# Nanobody designs against 4-carboxymuconolactone decarboxylase

The target was 4-carboxymuconolactone decarboxylase.

Target sequence: MDRDTYDKGLAIRTAVLGEDYVRKAAGNVDAFSKPLQDLVTEYCWGAVWGREGLELKTRSMLNLAMIAVLNRPNELSTHIRGALTNGVTREEICEIFLQVGVYAGIPAAVDSFRLARAVFADLDKERA

Starting nanobody, numbered sequentially along the chain: EVQLLESGGGEVQPGGSLRLSCAASGFTVSDDAVSWYRQAPGKQREWVSTITRKGTTVYAESVKGRFTISRDNAKNTLYLQMSSLRAEDTAVYYCAKPDVYYDDDGYYVKDIYWGQGTLVTVKP

A model of the two together, with the target as the first chain:
């Protein structure tokens, strides 16, 4: 584990996904899951998200499309919330999932829209 | 116990500068990655900058080139030098560090420690 890359990754992961999410993820770490969580923090968030070549907003938009195609609904819901935190608009999310539908298949787009609507509903309740 | 005490906030005109301080106790400021966050009224808290344990600095897009994070190990203090301030920089600024401890499975990050915050107001 590279401490420098890990420290950058933790900061960025917290910035994108939120402090409550990171706290829950950290609290569920045990000896079995620790290697994966360290890899995610260092490799994903530190080594790639931490690069200056793309803004965090742009990386969230790309990630939404890829996760939608991979059919990972838990990760998609988490990253929809993170994308909104990063300044991706609900209208932009609509466009991203339409693009997924055209290039990867309508069923993936339909499922992604359903998950996005659920996240939006939850966010709207939090404001109430 | 870990404590983080922010200071240096105040009112400033657009284009102005401020330096925020975060006095740390209960840990050595260079032994952890330490960060600044901010929260504007009615908005979620957002990351501003981090200095890593090795001293590497990283910044949010919105503040790159205008803000500088640093630390003074002799004073055990974290700083945020803010320049070219804009109205959208108005927020309560917090310093933060990871809560790191050992258990039966080894070393891990459990939580995040937060300071109480210092208000920065950039007048229109």
């Amino acid at each position: 584990m590279d401490r420098d890359t890990y420290d950058k990754g933790l900061a960025i992961r917290t910035a994108v996904l939120g402090e409550d999410y990171v706290r829950k993820a950290a609290g569920n770490v045990d000896a079995f899951s620790k290697p994966l969580q360290d890899l995610v923090t260092e490799y994903c968030w530190g080594a790639v998200w931490g690069r200056e070549g793309l803004e965090l907003k742009t990386r969230s938009m790309l990630n939404l499309a890829m996760i939608a195609v991979l059919n990972r609904p838990n990760e998609l819901s988490t990253h929809i919330r993170g994308a909104l935190t990063n300044g991706v608009t609900r209208e932009e999310i609509c466009e991203i999932f339409l693009q997924v539908g055209v290039y990867a298949g309508i069923p993936a787009a339909v499922d992604s829209f359903r998950l996005a609507r659920a996240v939006f509903a939850d966010l709207d309740k939090e404001r109430a | 116990e870990v404590q983080l005490l922010e200071s240096g906030g105040g009112e400033v005109q657009p284009g102005g500068s401020l330096r925020l301080s975060c006095a740390a106790s209960g840990f050595t400021v260079s032994d952890d990655a330490v960060s600044w966050y901010r929260q504007a009224p009615g908005k979620q808290r957002e990351w501003v900058s981090t200095i890593t344990r090795k001293g590497t600095t990283v910044y949010a897009e919105s503040v790159k080139g205008r803000f500088t994070i640093s630390r003074d190990n002799a004073k055990n203090t974290l700083y945020l030098q803010m320049s070219s301030l804009r109205a959208e920089d108005t927020a309560v600024y917090y310093c933060a560090k990871p809560d790191v401890y050992y258990d039966d499975d080894g070393y891990y990050v459990k939580d995040i420690y937060w300071g109480q915050g210092t208000l920065v107001t950039v007048k229109p």

All structures and binding effects described here came from computation, and none was measured.

## Trial 1: K110I

The binder's Lys110, in CDR3, only grazed target Arg23 and Ala26. Set against the starting baseline, the K110I variant was a weaker predicted binder and was dropped. Isoleucine reached those residues no better, so the swap may have given up a well-solvated charge without burying much in return.

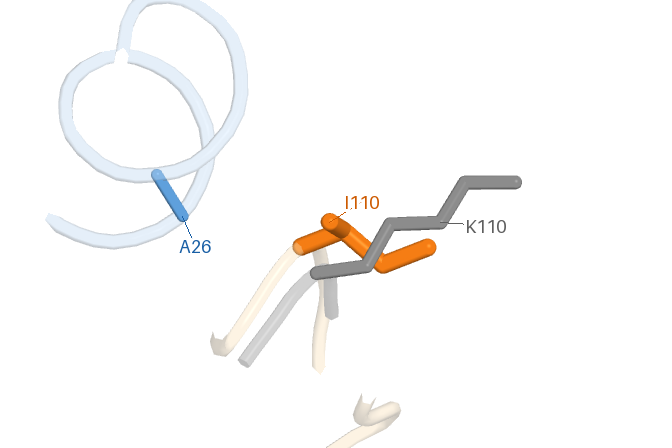
K110I beside target Ala26, with the old side chain gray, the new one orange and the target blue. Here and below, any dashes link polar atoms that lie close in one sampled model; only those that persist from model to model count as bonds in the text.

## Trial 2: K54Y

In CDR2, the binder's Lys54 formed a salt bridge with target Asp2. Following K54Y, the nanobody was predicted to bind more weakly, and the baseline stood. Tyrosine lay against target Arg3 and Asp4, while binder Thr52 and Tyr107 picked up target Lys8 and Met1, respectively. These contacts apparently did not repay the lost charge pair.

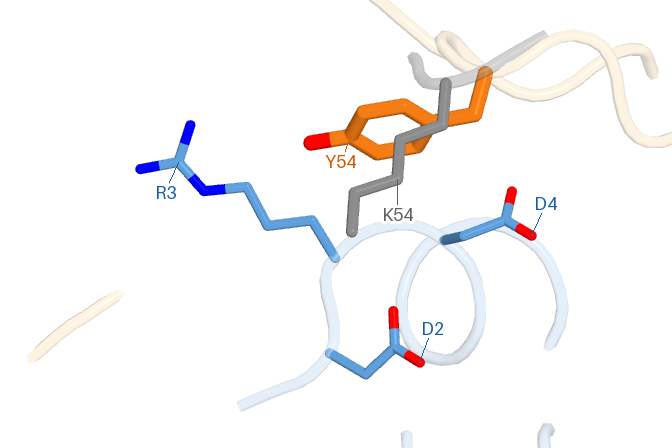
K54Y with target Asp2, Arg3 and Asp4.

## Trial 3: P98W/Y108Q/K110I

In the binder's CDR3, Pro98 rested on target Leu10, Tyr108 had no lasting partner, and Lys110 skimmed target Arg23 and Ala26. The P98W/Y108Q/K110I form performed better in prediction and became the baseline.

The pose shifted. Trp98 spread across target Leu10, Thr14 and Glu19, and Ile110 settled against target Arg23 and Ala26. Gln108 met target Ala26 and Val29, with a backbone-to-backbone hydrogen bond to the latter. Among other changes, binder Tyr102 gained target Lys34, Tyr107 moved from that lysine to target Asp30, and Asp111 lost its salt bridge to target Arg23. Broader nonpolar coverage plausibly helped, but no single swap can take the credit, and K110I had hurt on its own.

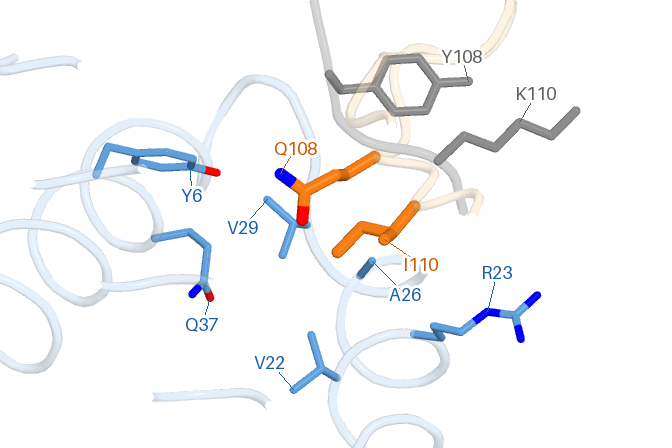
Y108Q and K110I near target Arg23, Ala26 and Val29, with the old binder laid onto the new pose.

## Trial 4: K54V/G55N/G106E

Binder Lys54 now leaned on target Asp4, which neighbouring Gly55 just brushed, and Gly106 in CDR3 lightly touched target Val29, Asp30 and Ala31. The K54V/G55N/G106E variant was a far weaker predicted binder than the baseline and was discarded.

Val54 kept the contact with target Asp4, Asn55 found no stable partner, and Glu106 met target Ala31. These contacts do not explain so large a loss. The CDR2 turn may need glycine's backbone freedom at position 55.

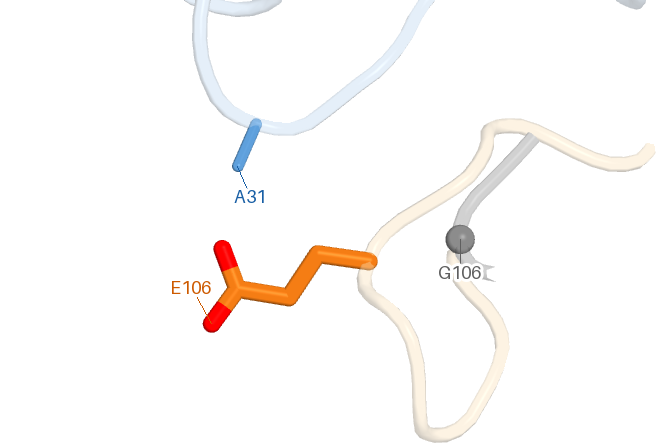
G106E beside target Ala31.

## Trial 5: R53D/T56Y/G106N

In CDR2, binder Arg53 held target Asp7 through a salt bridge and a backbone hydrogen bond, despite lying near the target's positive Arg3. Binder Thr56 hydrogen-bonded to target Asp4, and Gly106 skirted the target's Val29 to Ala31 loop. Following R53D/T56Y/G106N, predicted binding was weaker, so the baseline stayed.

Binder Tyr56 reached target Lys8 and Ile12, and Asn106 made a backbone hydrogen bond with target Ala31. However, Asp53 faced the like charges of target Asp4 and Asp7, and binder positions 52 and 56 both lost their hydrogen bonds to Asp4. Disrupting this acidic patch probably outweighed the gains.

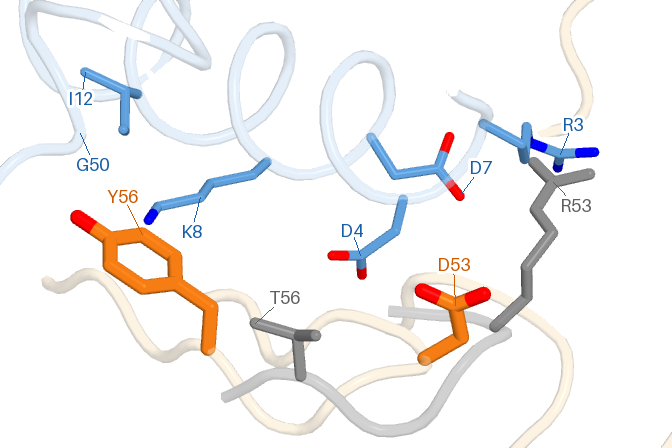
R53D and T56Y among target Arg3, Asp4, Asp7, Lys8 and Ile12.

## Trial 6: Q108L/I112N

In CDR3, binder Gln108 sat against target Ala26 and Val29, and Ile112 against target Glu19 and Arg23. The Q108L/I112N form was predicted to perform worse than the baseline and was not kept.

Leu108 preserved the old contacts, backbone bond included, and added target Gln37. Asn112 hydrogen-bonded to target Arg23, but the packing at that position disappeared, as did binder Ile110's contact with that arginine. An exposed hydrogen bond may have been a poor trade for nonpolar cover.

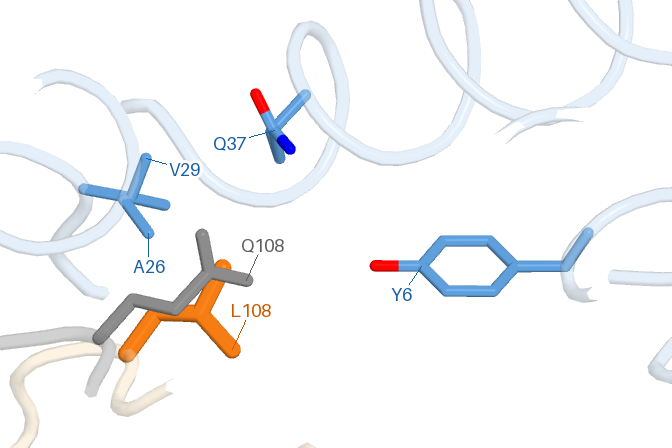
Q108L with target Tyr6, Ala26, Val29 and Gln37.

## Trial 7: K54Y

On this baseline, binder Lys54 touched target Asp4 and had no salt bridge to target Asp2. The K54Y variant was a stronger predicted binder and became the baseline. As in trial 2, the ring lay against target Arg3 and Asp4. The likely difference was that this time the swap cost no charge pair, so a swap rejected in one pose can deserve another look in the next.

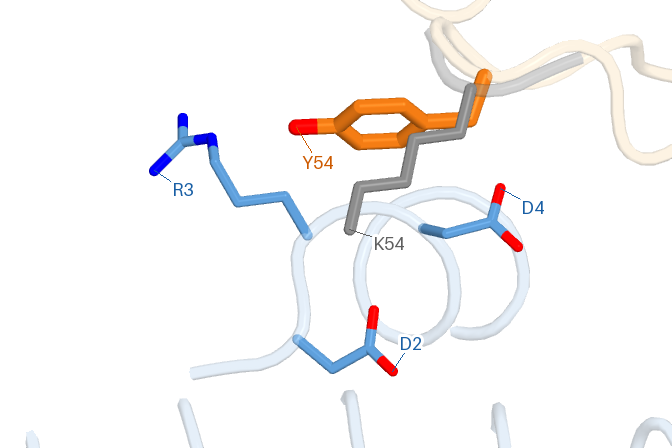
K54Y alongside target Asp2, Arg3 and Asp4.

## Trial 8: T50V/R53Y

In CDR2, binder Thr50 touched target Ala11, and Arg53 remained bonded to target Asp7. Following T50V/R53Y, the nanobody was expected to bind more weakly, and neither swap was retained.

Val50 still met target Ala11. Tyr53 lay on target Arg3, which gained bonds to binder Asp31 and Asp32 but lost binder Tyr54. Giving up both bonds to target Asp7 seems the likeliest cost, even with the like-charge pairing relieved.

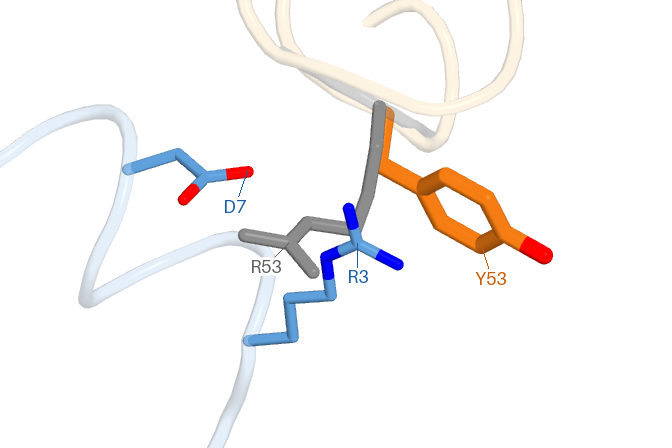
R53Y with target Arg3 and Asp7.

## Trial 9: T52R/G106S/I110Y

The binder's Thr52, in CDR2, hydrogen-bonded to target Asp4 and nestled against target Asp7 and Lys8. In CDR3, Gly106 grazed the target loop and Ile110 touched target Arg23 and Ala26. The T52R/G106S/I110Y form performed far worse in prediction than the baseline, which stayed. No reliable pose emerged, so new contacts could not be read. Arginine may have been too large for the threonine's site, although the other swaps could have contributed.

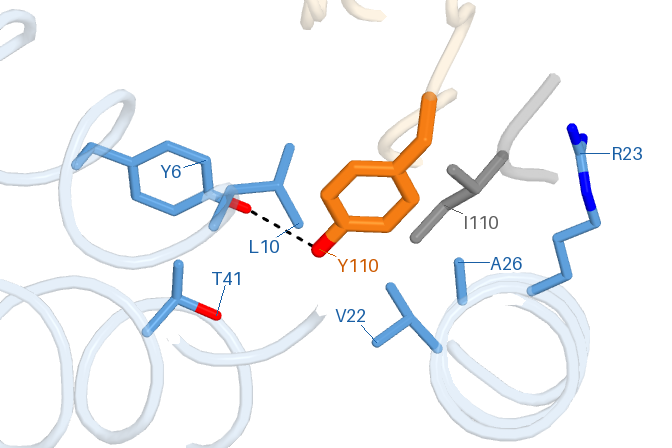
I110Y near target Tyr6, Leu10, Val22, Arg23 and Ala26.

## Trial 10: Y54F/G106E

Binder Tyr54 covered target Arg3 and Asp4, while Gly106 hardly engaged the target loop. The Y54F/G106E variant was predicted to be a roughly equivalent binder, leaving the baseline in place.

Phe54 kept both contacts, suggesting that the hydroxyl mattered little, and Glu106 rested on target Ala31. Unless the effects cancelled, G106E was tolerated, which points toward the CDR2 swaps as the trouble in trial 4.

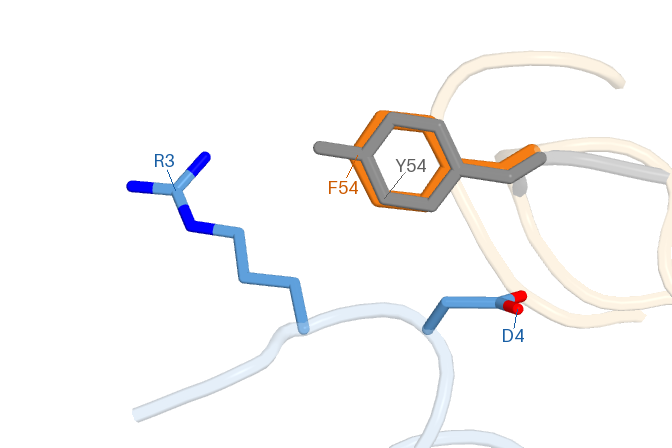
Y54F against target Arg3 and Asp4.

## Trial 11: T52N/R53H/Y107F

Binder Thr52 and Arg53 bonded to target Asp4 and Asp7, respectively, and Tyr107 in CDR3 lay on target Asp30. Following T52N/R53H/Y107F, predicted binding was far weaker, and the variant was dropped. It could not be placed on the target with confidence. Disturbing two adjacent polar anchors is a more plausible cause than removing the tyrosine hydroxyl, but the swaps were not separated.

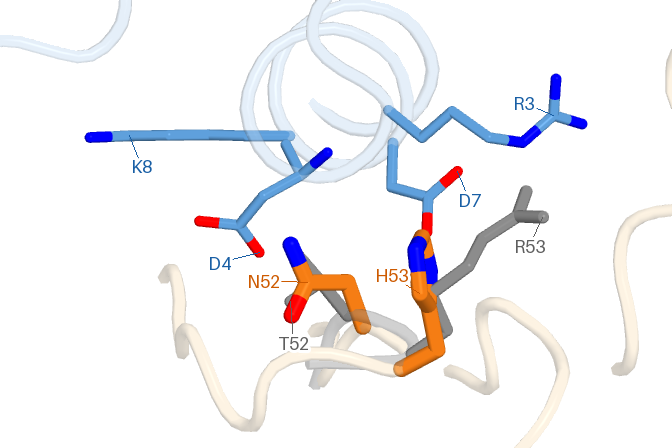
T52N and R53H near target Arg3, Asp4, Asp7 and Lys8, with the variant laid onto the earlier design's pose.

## Trial 12: Y54K/W98P/I112F

Binder Tyr54 touched target Arg3 and Asp4, Trp98 spanned target Leu10, Thr14 and Glu19, and Ile112 now met only target Arg23. The Y54K/W98P/I112F form performed about on a par with the baseline in prediction and was not adopted.

The restored Lys54 and Pro98 kept only target Asp4 and Leu10, respectively. Phe112 reached target Thr14, Glu19 and Val22, and binder Trp114 gained a hydrogen bond to that glutamate. The phenyl ring may have offset the reversions by covering surface that Trp98 had vacated.

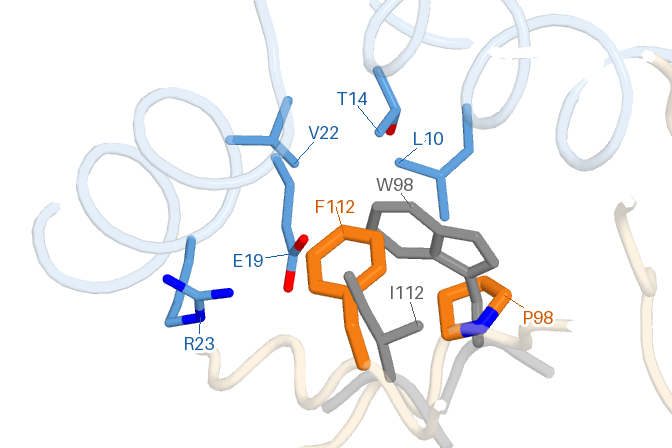
I112F and W98P with target Leu10, Thr14, Glu19, Val22 and Arg23.

## Trial 13: V58Q

The binder's Val58, in CDR2, rested against target Lys8. Set against the baseline, the V58Q variant was a weaker predicted binder and was set aside. Glutamine kept that contact and extended to target Ile12, but binder Trp98 lost target Glu19. A polar amide probably suited the hydrocarbon of an isoleucine and a lysine stem poorly.

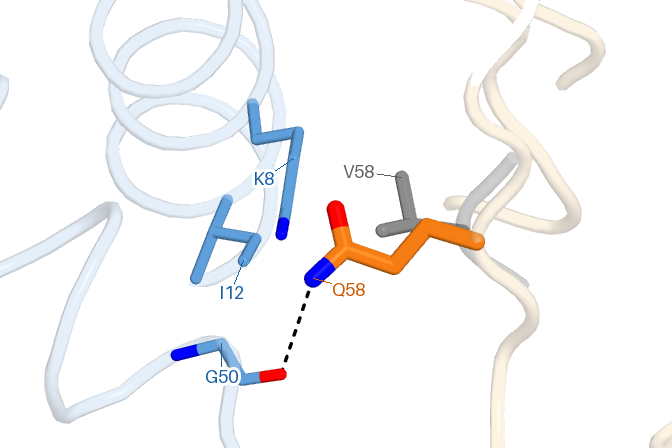
V58Q beside target Lys8 and Ile12.

## Trial 14: T52K

Binder Thr52 sat against target Asp7 and Lys8 while hydrogen-bonding to target Asp4. Following T52K alone, the nanobody was predicted to bind far more weakly, and threonine stayed. There was no trustworthy pose to inspect. Although nearby aspartates might seem to invite a positive charge, the site probably depends on threonine's compact shape and short hydrogen bond.

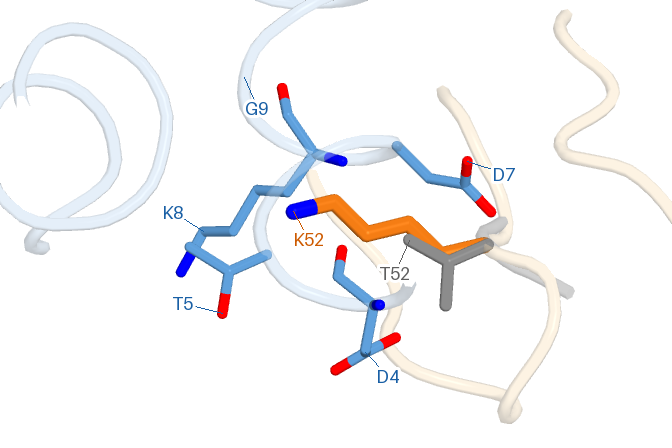
T52K near target Asp4, Asp7 and Lys8, with the variant laid onto the earlier design's pose.

## Trial 15: A33R

In CDR1, binder Ala33 touched target Asp7. The A33R form was computed to perform about as well as the baseline, which was retained. Arginine kept the contact and added a salt bridge to that aspartate. With binder Arg53 already paired there in the baseline, another bridge may only have repaid the cost of desolvating and ordering a long side chain.

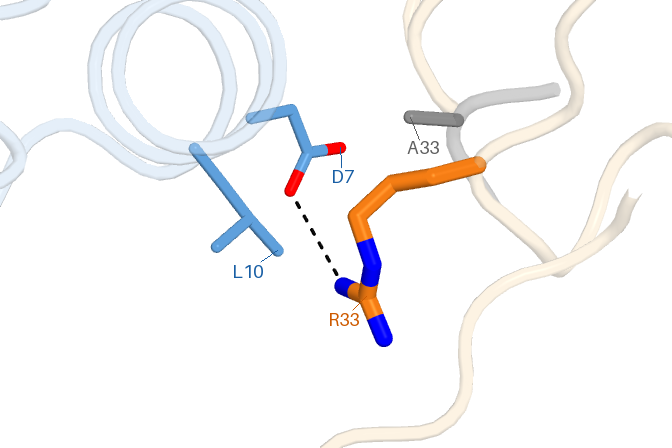
A33R with target Asp7 and Leu10.

## Trial 16: T52Y/T56N

Binder Thr52 and Thr56 both hydrogen-bonded to target Asp4. The T52Y/T56N variant was a far weaker predicted binder than the baseline and was rejected. Its placement was uncertain, as with every other replacement of Thr52. Losing that threonine probably sufficed, leaving the effect of T56N unknown.

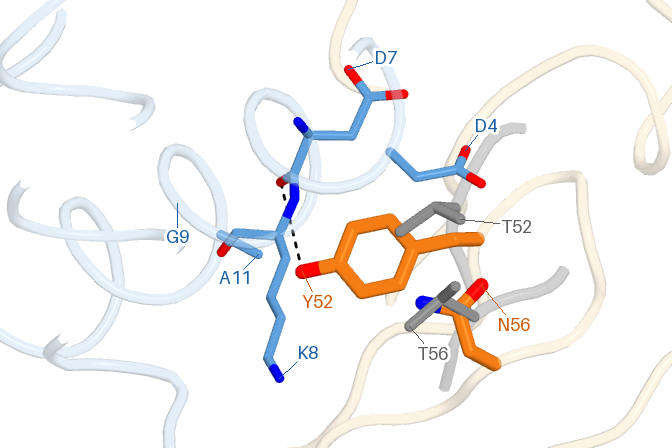
T52Y and T56N near target Asp4, Asp7, Lys8 and Ala11.

## Trial 17: G106D/Y107D/Q108I

In the binder's CDR3, Gly106 skimmed the target loop, Tyr107 lay on target Asp30, and Gln108 held target Ala26 and Val29. Following G106D/Y107D/Q108I, modelled binding was far weaker, and the baseline stood.

Asp106 only brushed target Lys34, and Asp107 had no consistent partner. Ile108 kept the packing but lost the backbone bond to target Val29. That loss, the missing ring and the added negative charge near target Asp30 could each have loosened the loop.

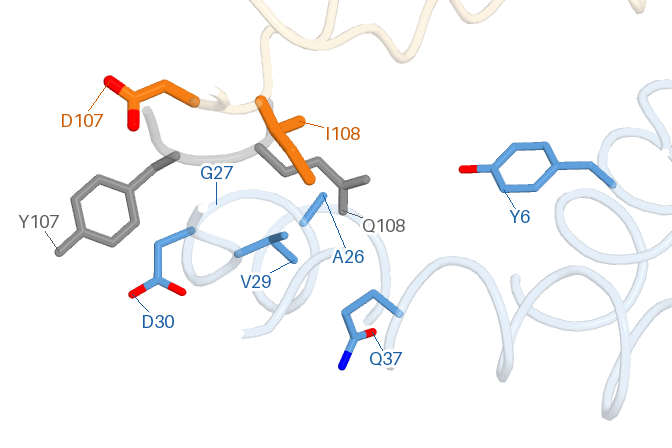
Q108I and Y107D near target Ala26, Val29 and Asp30.

## Trial 18: V58L/I112F

Binder Val58 touched target Lys8, and Ile112 touched target Arg23. Against the target, the V58L/I112F form was predicted to perform better than the baseline, and both swaps were kept.

Leu58 added target Ile12, as glutamine had, but with a nonpolar side chain. Phe112 covered target Thr14, Glu19, Val22 and Arg23, and framework Trp114 again hydrogen-bonded to target Glu19. Binder Trp98 traded target Thr14 and Glu19 for Ala11, while Ile110 lost target Arg23. Fuller hydrophobic packing probably explains the gain, though neither swap was tested alone.

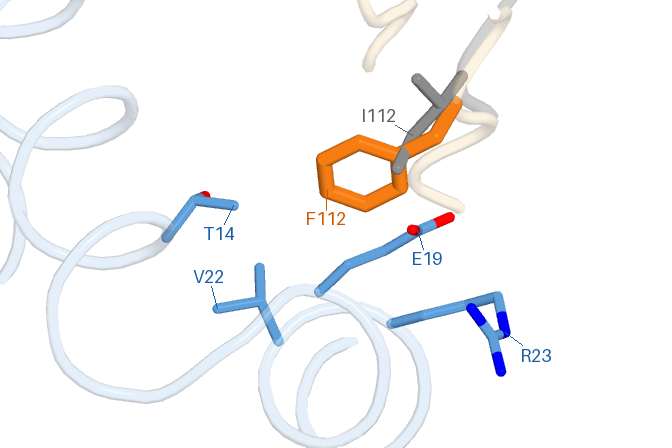
I112F among target Thr14, Glu19, Val22 and Arg23.

## The K54Y/V58L/P98W/Y108Q/K110I/I112F design

The trial 18 design was the best overall, carrying the swaps from trials 3, 7 and 18. It was predicted to bind far better than the starting nanobody, with a confidently modelled interface.

Final sequence: EVQLLESGGGEVQPGGSLRLSCAASGFTVSDDAVSWYRQAPGKQREWVSTITRYGTTLYAESVKGRFTISRDNAKNTLYLQMSSLRAEDTAVYYCAKWDVYYDDDGYQVIDFYWGQGTLVTVKP

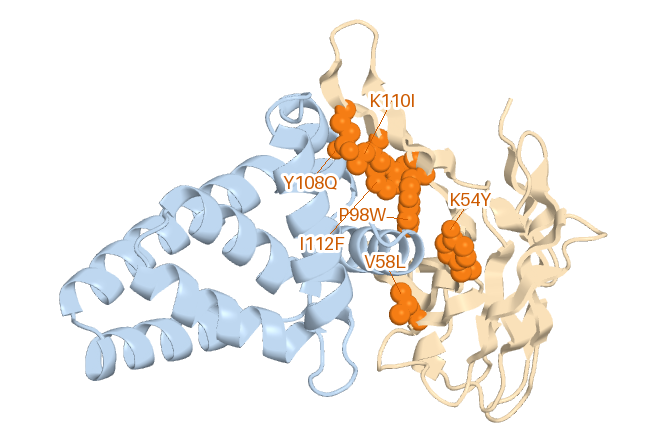
The whole final complex, with the target pale blue, the binder pale orange and side chains that differ from the start as orange spheres.

## What this target wants from a binder

At target Asp4 and Asp7, the predictions favored a polar CDR2 built on Thr52, Arg53 and Thr56. The evidence was firmest for Thr52, since the other two were only changed alongside further swaps. They also favored an aromatic ring at binder position 54, once the salt bridge to target Asp2 was gone, and a nonpolar side chain at 58 facing target Lys8 and Ile12.

In CDR3, the favored combination put Trp98 over target Leu10 and Ala11, Phe112 over target Thr14, Glu19, Val22 and Arg23, and Ile110 on target Ala26. It also kept Tyr107 on target Asp30 and the backbone bond from position 108 to target Val29.

The predictions argued against replacing binder Thr52 or putting an amide at 58. Less directly, they disfavored acids at binder positions 53 and 107, a small polar residue at 112, and the loss of Gly55. Extra salt bridges and hydrogen bonds did not reliably help; the predicted gains came with broader packing around intact CDR2 anchors.